# Substitutions in a minibinder against a Pseudovibrio Hsp90 activator homologue

The target was the Activator of Hsp90 ATPase homologue 1/2-like C-terminal domain-containing protein from Pseudovibrio.

Target sequence: MTSGETGVLEQFSLCKADIRLPTNAQTAYSCFLEKLDAWWPPEYRFSPEGVLGLEPLTGGSCYEDVEDGRRLQWGTIQKLEEGRKIVLSWQVSPKRLLIETPQQSGIVTIDFIDVEDGAQVNLVHSHFERYGDGWREYLRAMNSSAGWPYCLSKLKVYITRY

Starting minibinder: NKDDYTDNDGPLSNFTGKPDATLEKLDGDTYLLKDEDGVEVKGKAVDETEDQIDLLVYDKKENRFAVVEIKLKDGKVVEARVSYFP

Modelled complex:
């Protein structure tokens, strides 16, 4: 993402990231849903020993189980289209607080598309304005090479190894 | 690993804009960013080009990671920007 494209994306309160994987779309989709704990960056967990998961149904929890027994809900599944699309609310505020109301949160849409010799994974995180104060800085961070592109790069590393 | 990061003594905002700062490569992908007042920030490069290095930094006061986007010209820091993650 170039500097000019970042400025345009901030105007529309969204950021995008994508990767190309050597697997088919169904495998990438399943890996995203079922193996999150194996590939998600440790830097972006609430706890170093946290166990991440996604309940694969509409209304299902995107969660992190921490050692003290709490389940931290960082998102809610809005829609699943098997092998093709995941839509979830991203319920972490700019100040790293969990948001209880999905309607006060931005939306992450992930499309998985079969292409020649692999799959294209397209991620859009939209409606950053819903987060309130600090949303522009949050958008800039997630759109940076350390944000969503970094997260997707970890998925690619995982799939390429296994 | 969280242990690969160092607490910052001052706010990362010291490094926004056109800081009078130096950047030193340490072992691996780790860098040390230091301003004229001696404030030090250590982070891991997640992207490196000839004219920009993006560091993932942990801010212990805020209990948050941040990205520091550092623009370089002839190896010298000319601009930096800080954006916090949740």
């Amino acid at each position: 993402m170039t500097s000019g494209e970042t400025g345009v994306l901030e105007q529309f309160s969204l950021c995008k990231a994508d990767i190309r994987l050597p697997t088919n779309a169904q495998t990438a989709y399943s890996c995203f849903l079922e193996k999150l704990d194996a590939w998600w960056p440790p830097e972006y967990r609430f706890s170093p020993e946290g166990v991440l998961g996604l309940e694969p149904l509409t209304g299902g929890s995107c969660y992190e189980d921490v050692e003290d027994g709490r389940r931290l809900q960082w998102g809610t599944i809005q829609k699943l289209e098997e092998g093709r699309k995941i839509v979830l609310s991203w319920q972490v505020s700019p100040k790293r607080l969990l948001i209880e109301t999905p309607q006060q949160s931005g939306i992450v849409t992930i499309d998985f598309i079969d292409v020649e010799d692999g799959a294209q994974v397209n991620l859009v995180h939209s409606h950053f304005e819903r987060y309130g104060d600090g949303w522009r800085e949050y958008l800039r961070a997630m759109n940076s090479s350390a944000g969503w592109p970094y997260c997707l790069s970890k998925l690619k590393v995982y799939i390429t190894r296994y | 690993n969280k242990d690969d990061y160092t607490d910052n003594d001052g706010p990362l905002s010291n490094f926004t804009g056109k800081p009078d700062a130096t950047l030193e490569k340490l072992d691996g992908d780790t860098y040390l960013l230091k301003d004229e007042d001696g404030v030090e920030v250590k982070g891991k490069a997640v992207d490196e080009t000839e004219d920009q290095i993006d560091l993932l930094v942990y801010d212990k006061k805020e209990n948050r990671f941040a990205v520091v986007e550092i623009k370089l010209k002839d190896g010298k820091v000319v601009e930096a920007r800080v954006s916090y993650f949740p």

All structures and binding changes here were predicted by computer, and none was measured in the lab.

## The binder's tail and the neighboring sheet

The first step, valine in place of Phe85, was predicted to be binding-neutral. In the binder's C-terminal tail, the phenylalanine ring had lain against target residues Tyr44, Ala141, Met142, Ala146 and Gly147. Valine reached only Tyr44, and binder Tyr84 and Pro86 also lost their contacts with target Glu137 and Val92, respectively. The ring's broad footprint apparently brought little net benefit. The starting design remained the reference, the best design so far and the basis for the next variant.

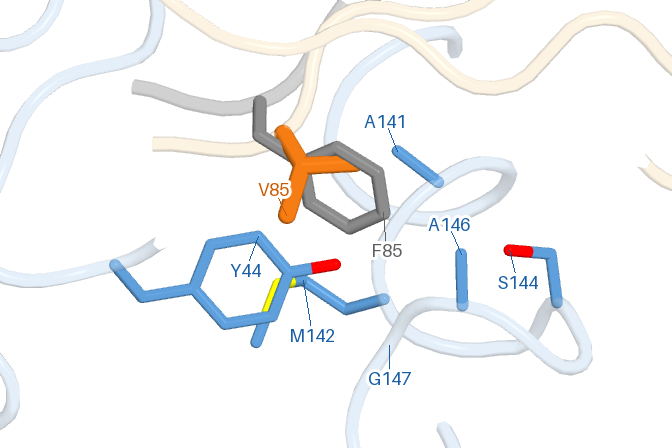
Valine in place of binder Phe85 near target Tyr44, Ala141 and Met142, with the old side chain gray, the new one orange and target residues blue. These views use one predicted model apiece and draw its polar contacts as dashes; only those that persist from model to model count as bonds in the text.

The computed verdict on phenylalanine in place of Val67, on binder strand 5, was reduced binding. Valine had sat against target Ala141, Ser144 and Ala146, whereas the variant could not be placed reliably on the target. Such small residues let a partner approach closely, so there may have been too little room for a ring. Val67 stayed.

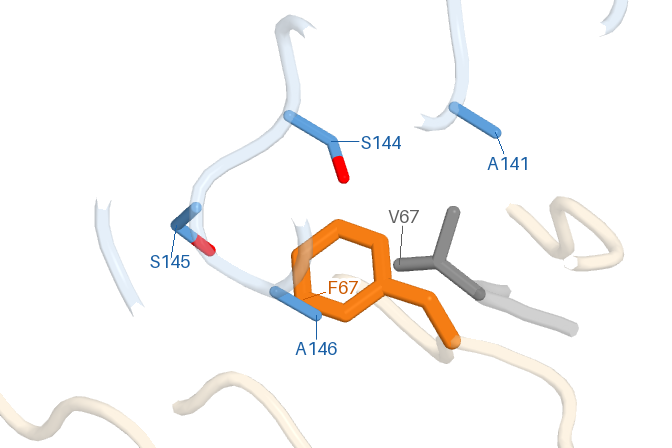
Phenylalanine in place of binder Val67, with target Ala141, Ser144, Ser145 and Ala146.

A variant with glutamate in place of Asp54 and lysine in place of Tyr84 was expected to bind less tightly than the reference. Asp54, on binder strand 4, had hydrogen-bonded to target Ser145, while Tyr84 had touched target Glu137 and bonded to it through the backbone. No trustworthy arrangement of the new complex emerged, and neither substitution could be blamed alone. Both were dropped.

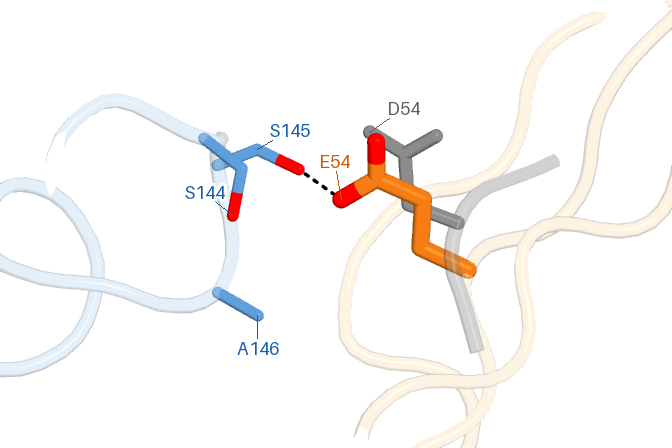
Glutamate in place of binder Asp54, with target Ser144, Ser145 and Ala146.

With leucine in place of Asp54 and tyrosine in place of Phe65, modelled binding underperformed the reference. Leucine's side chain could not supply the hydrogen bond to target Ser145, and tyrosine added a hydroxyl to a strand 5 ring that had rested against target Glu43. Either might have mattered, but the variant's position on the target was too uncertain to tell. The reference was unchanged.

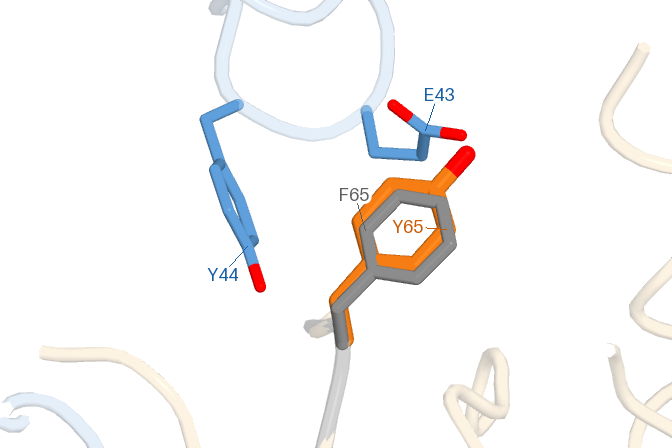
Tyrosine in place of binder Phe65, laid onto the earlier design's pose beside target Glu43 and Tyr44.

As for leucine in place of Phe85, the binder ended up with far better predicted binding. Leucine itself touched less than the ring had, keeping target Ala141 and Ala146, but its surroundings changed. Binder Pro86 left target Arg96 and met Tyr44 and Trp90, binder Glu69 formed a salt bridge with target Arg140, and binder Tyr84 let go of target Glu137.

A plausible reading was that leucine let the tail settle against the target's aromatic residues. Since valine had brought no gain, shape seemed to matter as well as size. This variant became the reference.

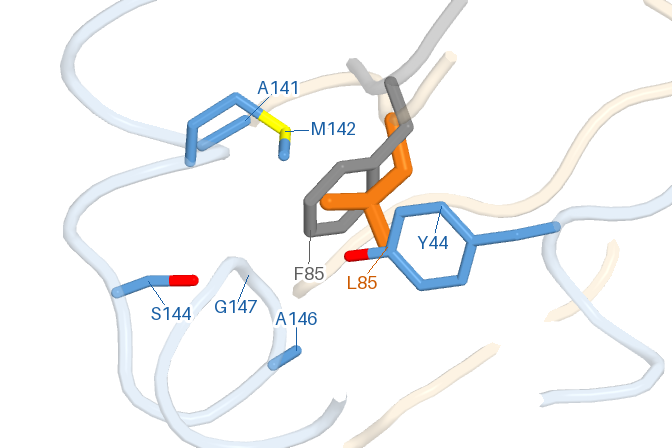
Leucine in place of binder Phe85, with target Tyr44, Ala141, Met142 and Ala146.

## Along strand 5

Once aspartate was put in place of Arg64, the binder was predicted to hold the target far more loosely. Arginine had hydrogen-bonded to the backbone of target Pro94 and lain along Lys95 and Arg96. Aspartate only grazed that loop, and binder Pro86 shifted toward target Arg96, away from Tyr44, Trp90 and Met142. An acid might look attractive beside a basic loop, but arginine's reach and hydrogen-bond donors probably counted for more. Arg64 was kept.

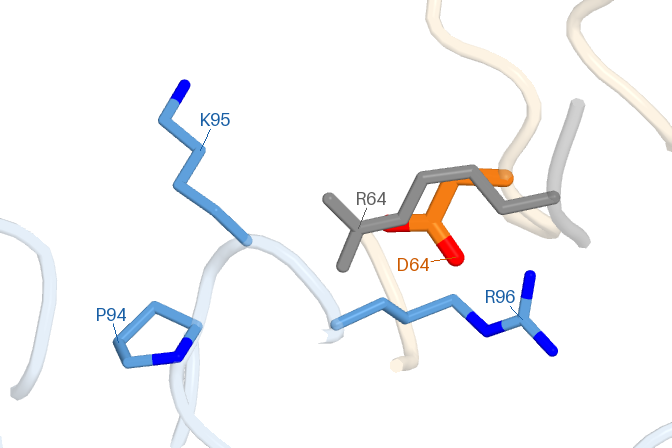
Aspartate in place of binder Arg64, with target Pro94, Lys95 and Arg96.

Threonine in place of Val67 was neutral for computed binding. Valine had rested against target Ala146 in this reference, and threonine made only glancing contact with Ser144 and Ala146. The two side chains have nearly the same size and branching, which likely explained why threonine was tolerated where phenylalanine was not. With nothing gained, the reference retained valine.

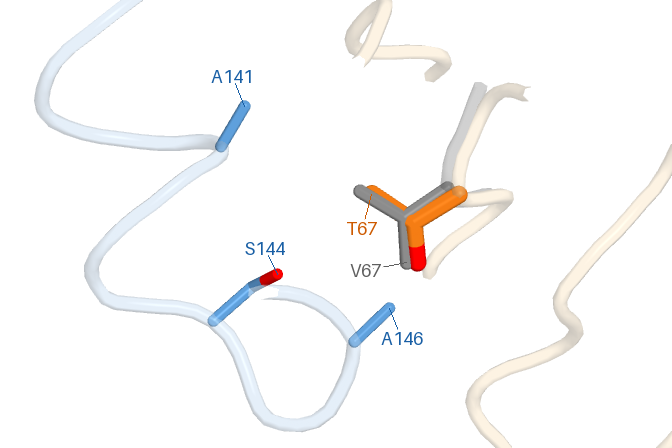
Threonine in place of binder Val67, with target Ala141, Ser144 and Ala146.

For arginine in place of Glu69, the predicted verdict was greatly reduced binding. The salt bridge to target Arg140 disappeared, and the new side chain merely brushed target Ser144 and Ser145. Reversing the charge presumably traded attraction for repulsion near the target helix carrying Arg140, so the substitution was not carried forward.

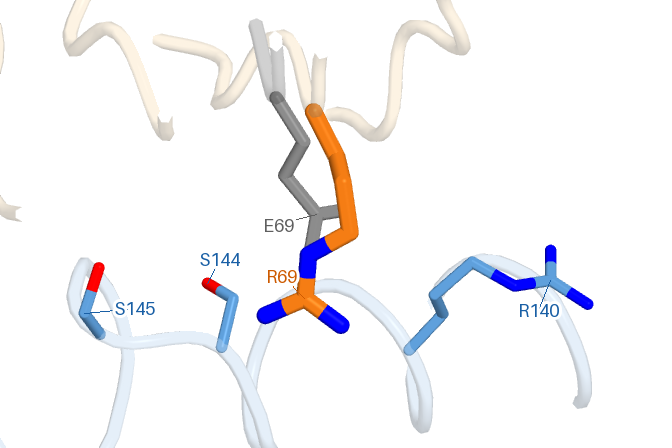
Arginine in place of binder Glu69, with target Arg140, Ser144 and Ser145.

## The aromatic pocket and the Ser145 edge

The variant with methionine in place of Pro86 was expected to bind more tightly than the reference. Proline, the binder's last residue, had touched target Tyr44, Trp90, Val92, Tyr138 and Met142. Methionine gave up Val92 and Tyr138, kept the others and extended to Gly147, Trp148 and Cys151. Binder Leu56 also gained contact with target Tyr44. A long, flexible, nonpolar side chain seemed well suited to this pocket lined with aromatic rings and sulfur. Met86 joined Leu85 in the new reference.

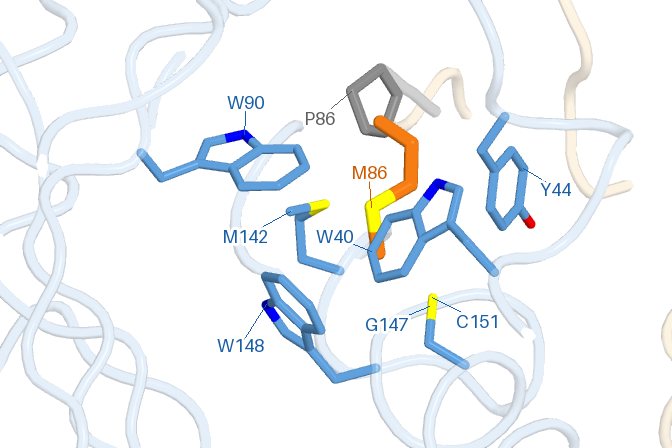
Methionine in place of binder Pro86, with target Trp40, Tyr44, Trp90, Met142, Trp148 and Cys151.

With arginine in place of Leu85, predicted binding fell far short of the reference. Leucine had by now settled against target Tyr44 as well as Ala141 and Ala146, while the arginine variant had no dependable bound structure. Burying a long, charged side chain on that largely nonpolar patch was probably costly, and the substitution was discarded.

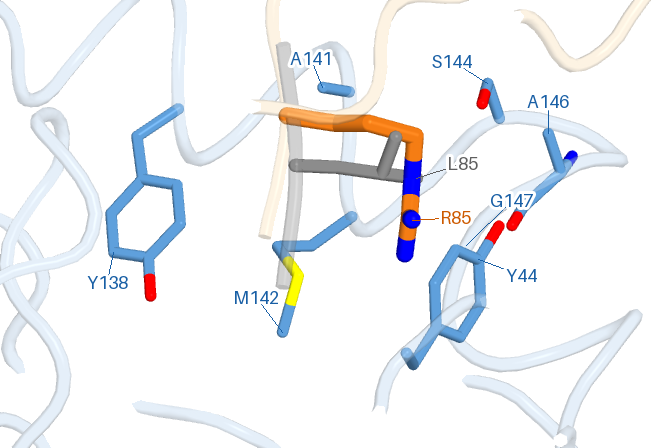
Arginine in place of binder Leu85, with target Tyr44, Tyr138, Ala141 and Ala146.

As for threonine in place of Asp54, the modelled binder bound about as well as before. The hydrogen bond to target Ser145 gave way to faint contact with Ser145 and Ala146, and binder Ser83 lost touch with target Ala141. That hydrogen bond therefore looked dispensable, and its loss alone was unlikely to explain the earlier paired substitutions involving position 54. Aspartate stayed in the reference.

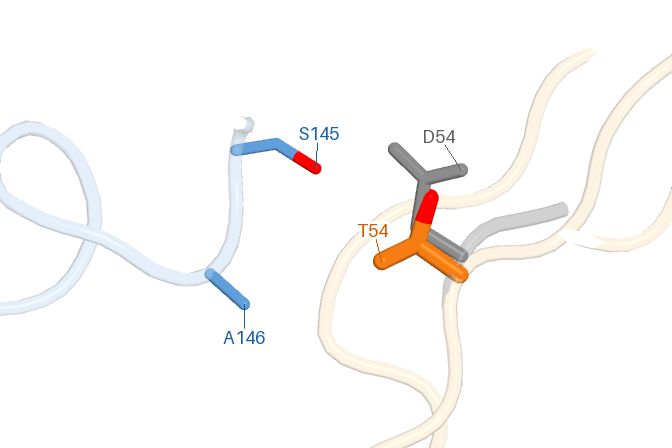
Threonine in place of binder Asp54, with target Ser145 and Ala146.

Once lysine stood in place of Asp47, on strand 3, the binder was computed to bind as before. Both side chains leaned on target Ser145, whose lack of charge may explain why the reversal mattered so little. Elsewhere, binder Arg64 and Val67 picked up target Lys95 and Ala141, respectively, and binder Met86 gained a backbone hydrogen bond to target Arg96 while losing Trp148. These shifts brought no net advantage, and the reference stood.

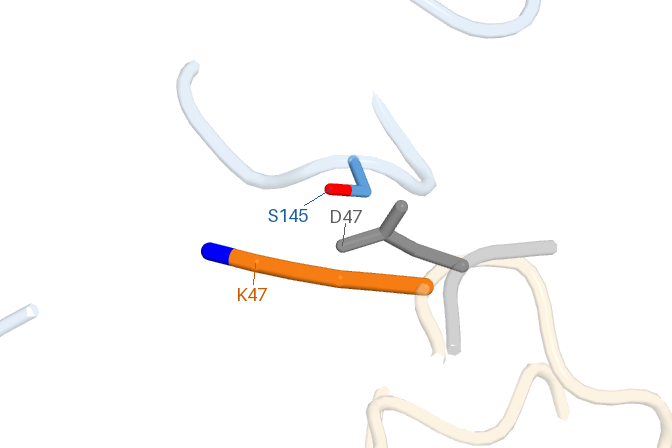
Lysine in place of binder Asp47, with target Ser145.

Leucine in place of Met86 was a large loss for predicted binding. Leucine still met target Tyr44, Trp90, Met142 and Gly147, and its backbone bonded to Arg96, but it did not reach Trp148 or Cys151. The shorter, branched side chain apparently could not fill the back of the pocket. Because the previous step had lost Trp148 without penalty, overall fit or depth toward Cys151 seemed the better explanation. Methionine was retained.

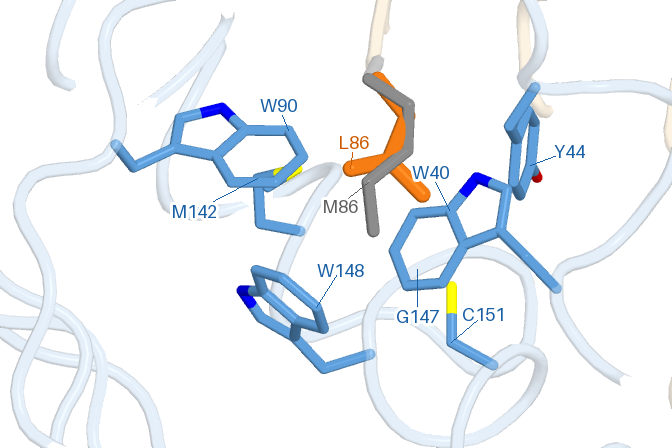
Leucine in place of binder Met86, with target Tyr44, Trp90, Met142, Trp148 and Cys151.

## The sheet face and the base of the tail

The modelled verdict on phenylalanine in place of Asp47 together with proline in place of Phe65 was reduced binding. Phe47 stayed against target Ser145, and Pro65 touched target Tyr44 as well as Glu43. New contacts appeared, including a backbone hydrogen bond from binder Asn63 to target Arg96. However, binder Tyr5 lost its hydrogen bond to target Glu43, and binder Leu56 and Met86 parted from target Tyr44 and Gly147, respectively. Proline lacks the backbone NH used in strand pairing and may have disturbed the sheet, though this step did not isolate it. Neither substitution was kept.

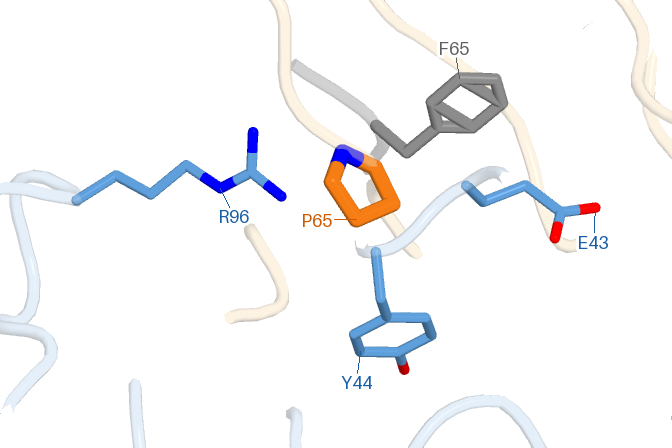
Proline in place of binder Phe65, with target Glu43, Tyr44 and Arg96.

The variant with threonine in place of Ser83 was expected to bind far less tightly than the reference. Serine, on binder strand 6, had sat against Ala141 in the target helix. The variant could not be positioned with any certainty, so no new contacts were available to explain the drop. One possibility was that even an extra methyl group crowded this close approach. Ser83 remained.

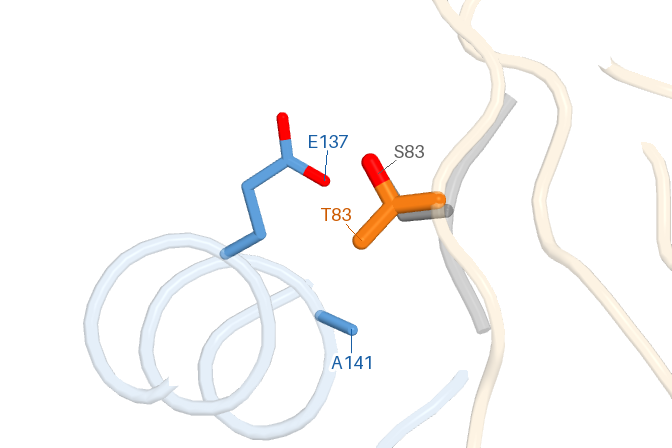
Threonine in place of binder Ser83, with target Glu137 and Ala141.

With tyrosine in place of Asp47 and proline in place of Leu85, computed binding outperformed the reference. The contacts did not reveal why: Tyr47 still touched target Ser145, and Pro85 covered target Tyr44, Ala141 and Ala146 as leucine had. Proline may have stiffened the tail just ahead of Met86, or tyrosine may have offered a broader surface at the edge. Neither could be credited alone, and both went into the new reference.

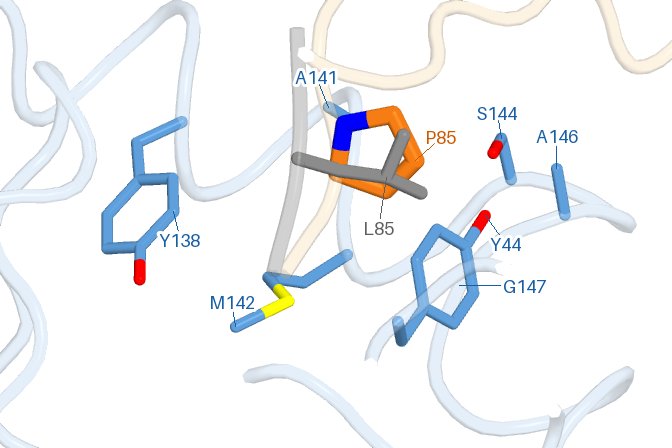
Proline in place of binder Leu85, with target Tyr44, Ala141, Met142 and Ala146.

As for tryptophan in place of Arg81, on strand 6, the binder ended up with about the same predicted binding. Arginine had lain against target Arg140 despite their like charges. Tryptophan preserved the contact and removed that pairing without benefit, suggesting that any repulsion was mild or that the bulky ring had costs of its own. The reference kept Arg81.

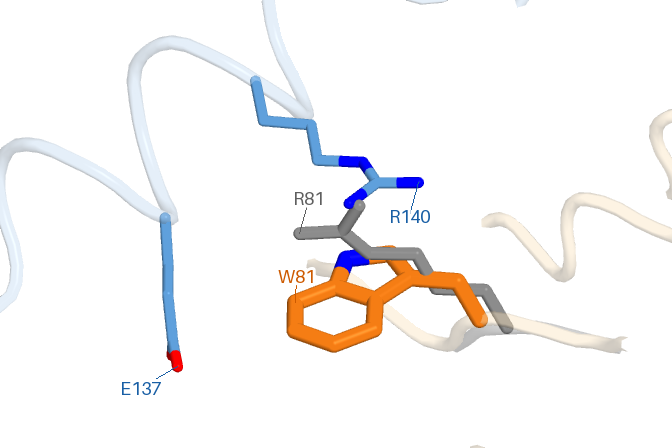
Tryptophan in place of binder Arg81, with target Glu137 and Arg140.

Once tyrosine was put in place of Val67, the binder was predicted to bind more loosely. The ring touched target Ser144 in addition to Ala146, but binder Ser83 came away from target Ala141. As with phenylalanine at this position, the extra bulk may have propped the surfaces apart. Valine stayed.

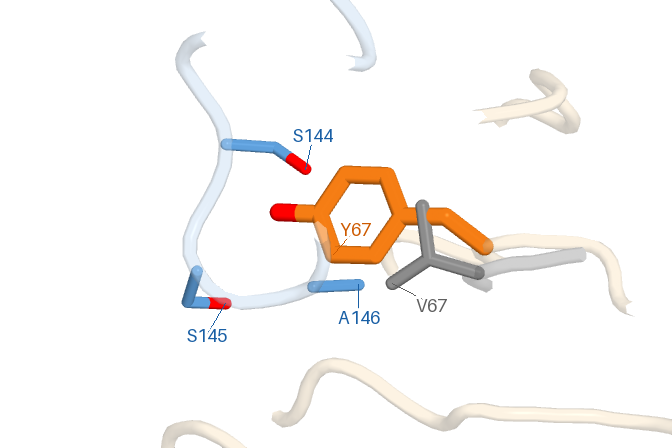
Tyrosine in place of binder Val67, with target Ser144, Ser145 and Ala146.

## The interface as a whole

The best design overall carried tyrosine in place of Asp47, proline in place of Phe85 and methionine in place of Pro86. It was predicted to bind far better than the starting design, with a confidently modelled interface.

Final sequence: NKDDYTDNDGPLSNFTGKPDATLEKLDGDTYLLKDEDGVEVKGKAVYETEDQIDLLVYDKKENRFAVVEIKLKDGKVVEARVSYPM

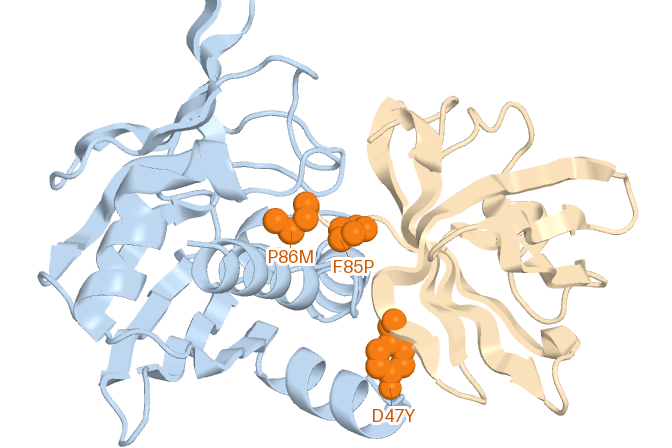
The whole final complex, with the target pale blue, the binder pale orange and the side chains that differ from the start as orange spheres.

Above all, the predictions favored a nonpolar tail shaped to the target. At binder position 86 they preferred methionine, which reached past target Tyr44 and Trp90 to Trp148 and Cys151, over proline or leucine. At position 85, facing target Ala141 and Ala146, they favored leucine, or proline when accompanied by Tyr47. Phenylalanine, valine and arginine all did much less well there.

Around the tail, the predictions supported binder Arg64 for reaching the backbone of target Pro94. They also preferred glutamate to arginine at binder position 69 near target Arg140, although that salt bridge was not evident in the final model. Where the sheet approached target Ala141 and Ala146, they favored small side chains: serine at 83 and valine or threonine at 67. Binder Phe65 appeared worth keeping against target Glu43 and Tyr44, though it was only changed in pairs, while positions 47, 54 and 81 each tolerated a quite different side chain. The changes to avoid, on these predictions, were charge reversals at 64 and 69, aromatic rings at 67, arginine at 85, and the branched replacements threonine at 83 and leucine at 86.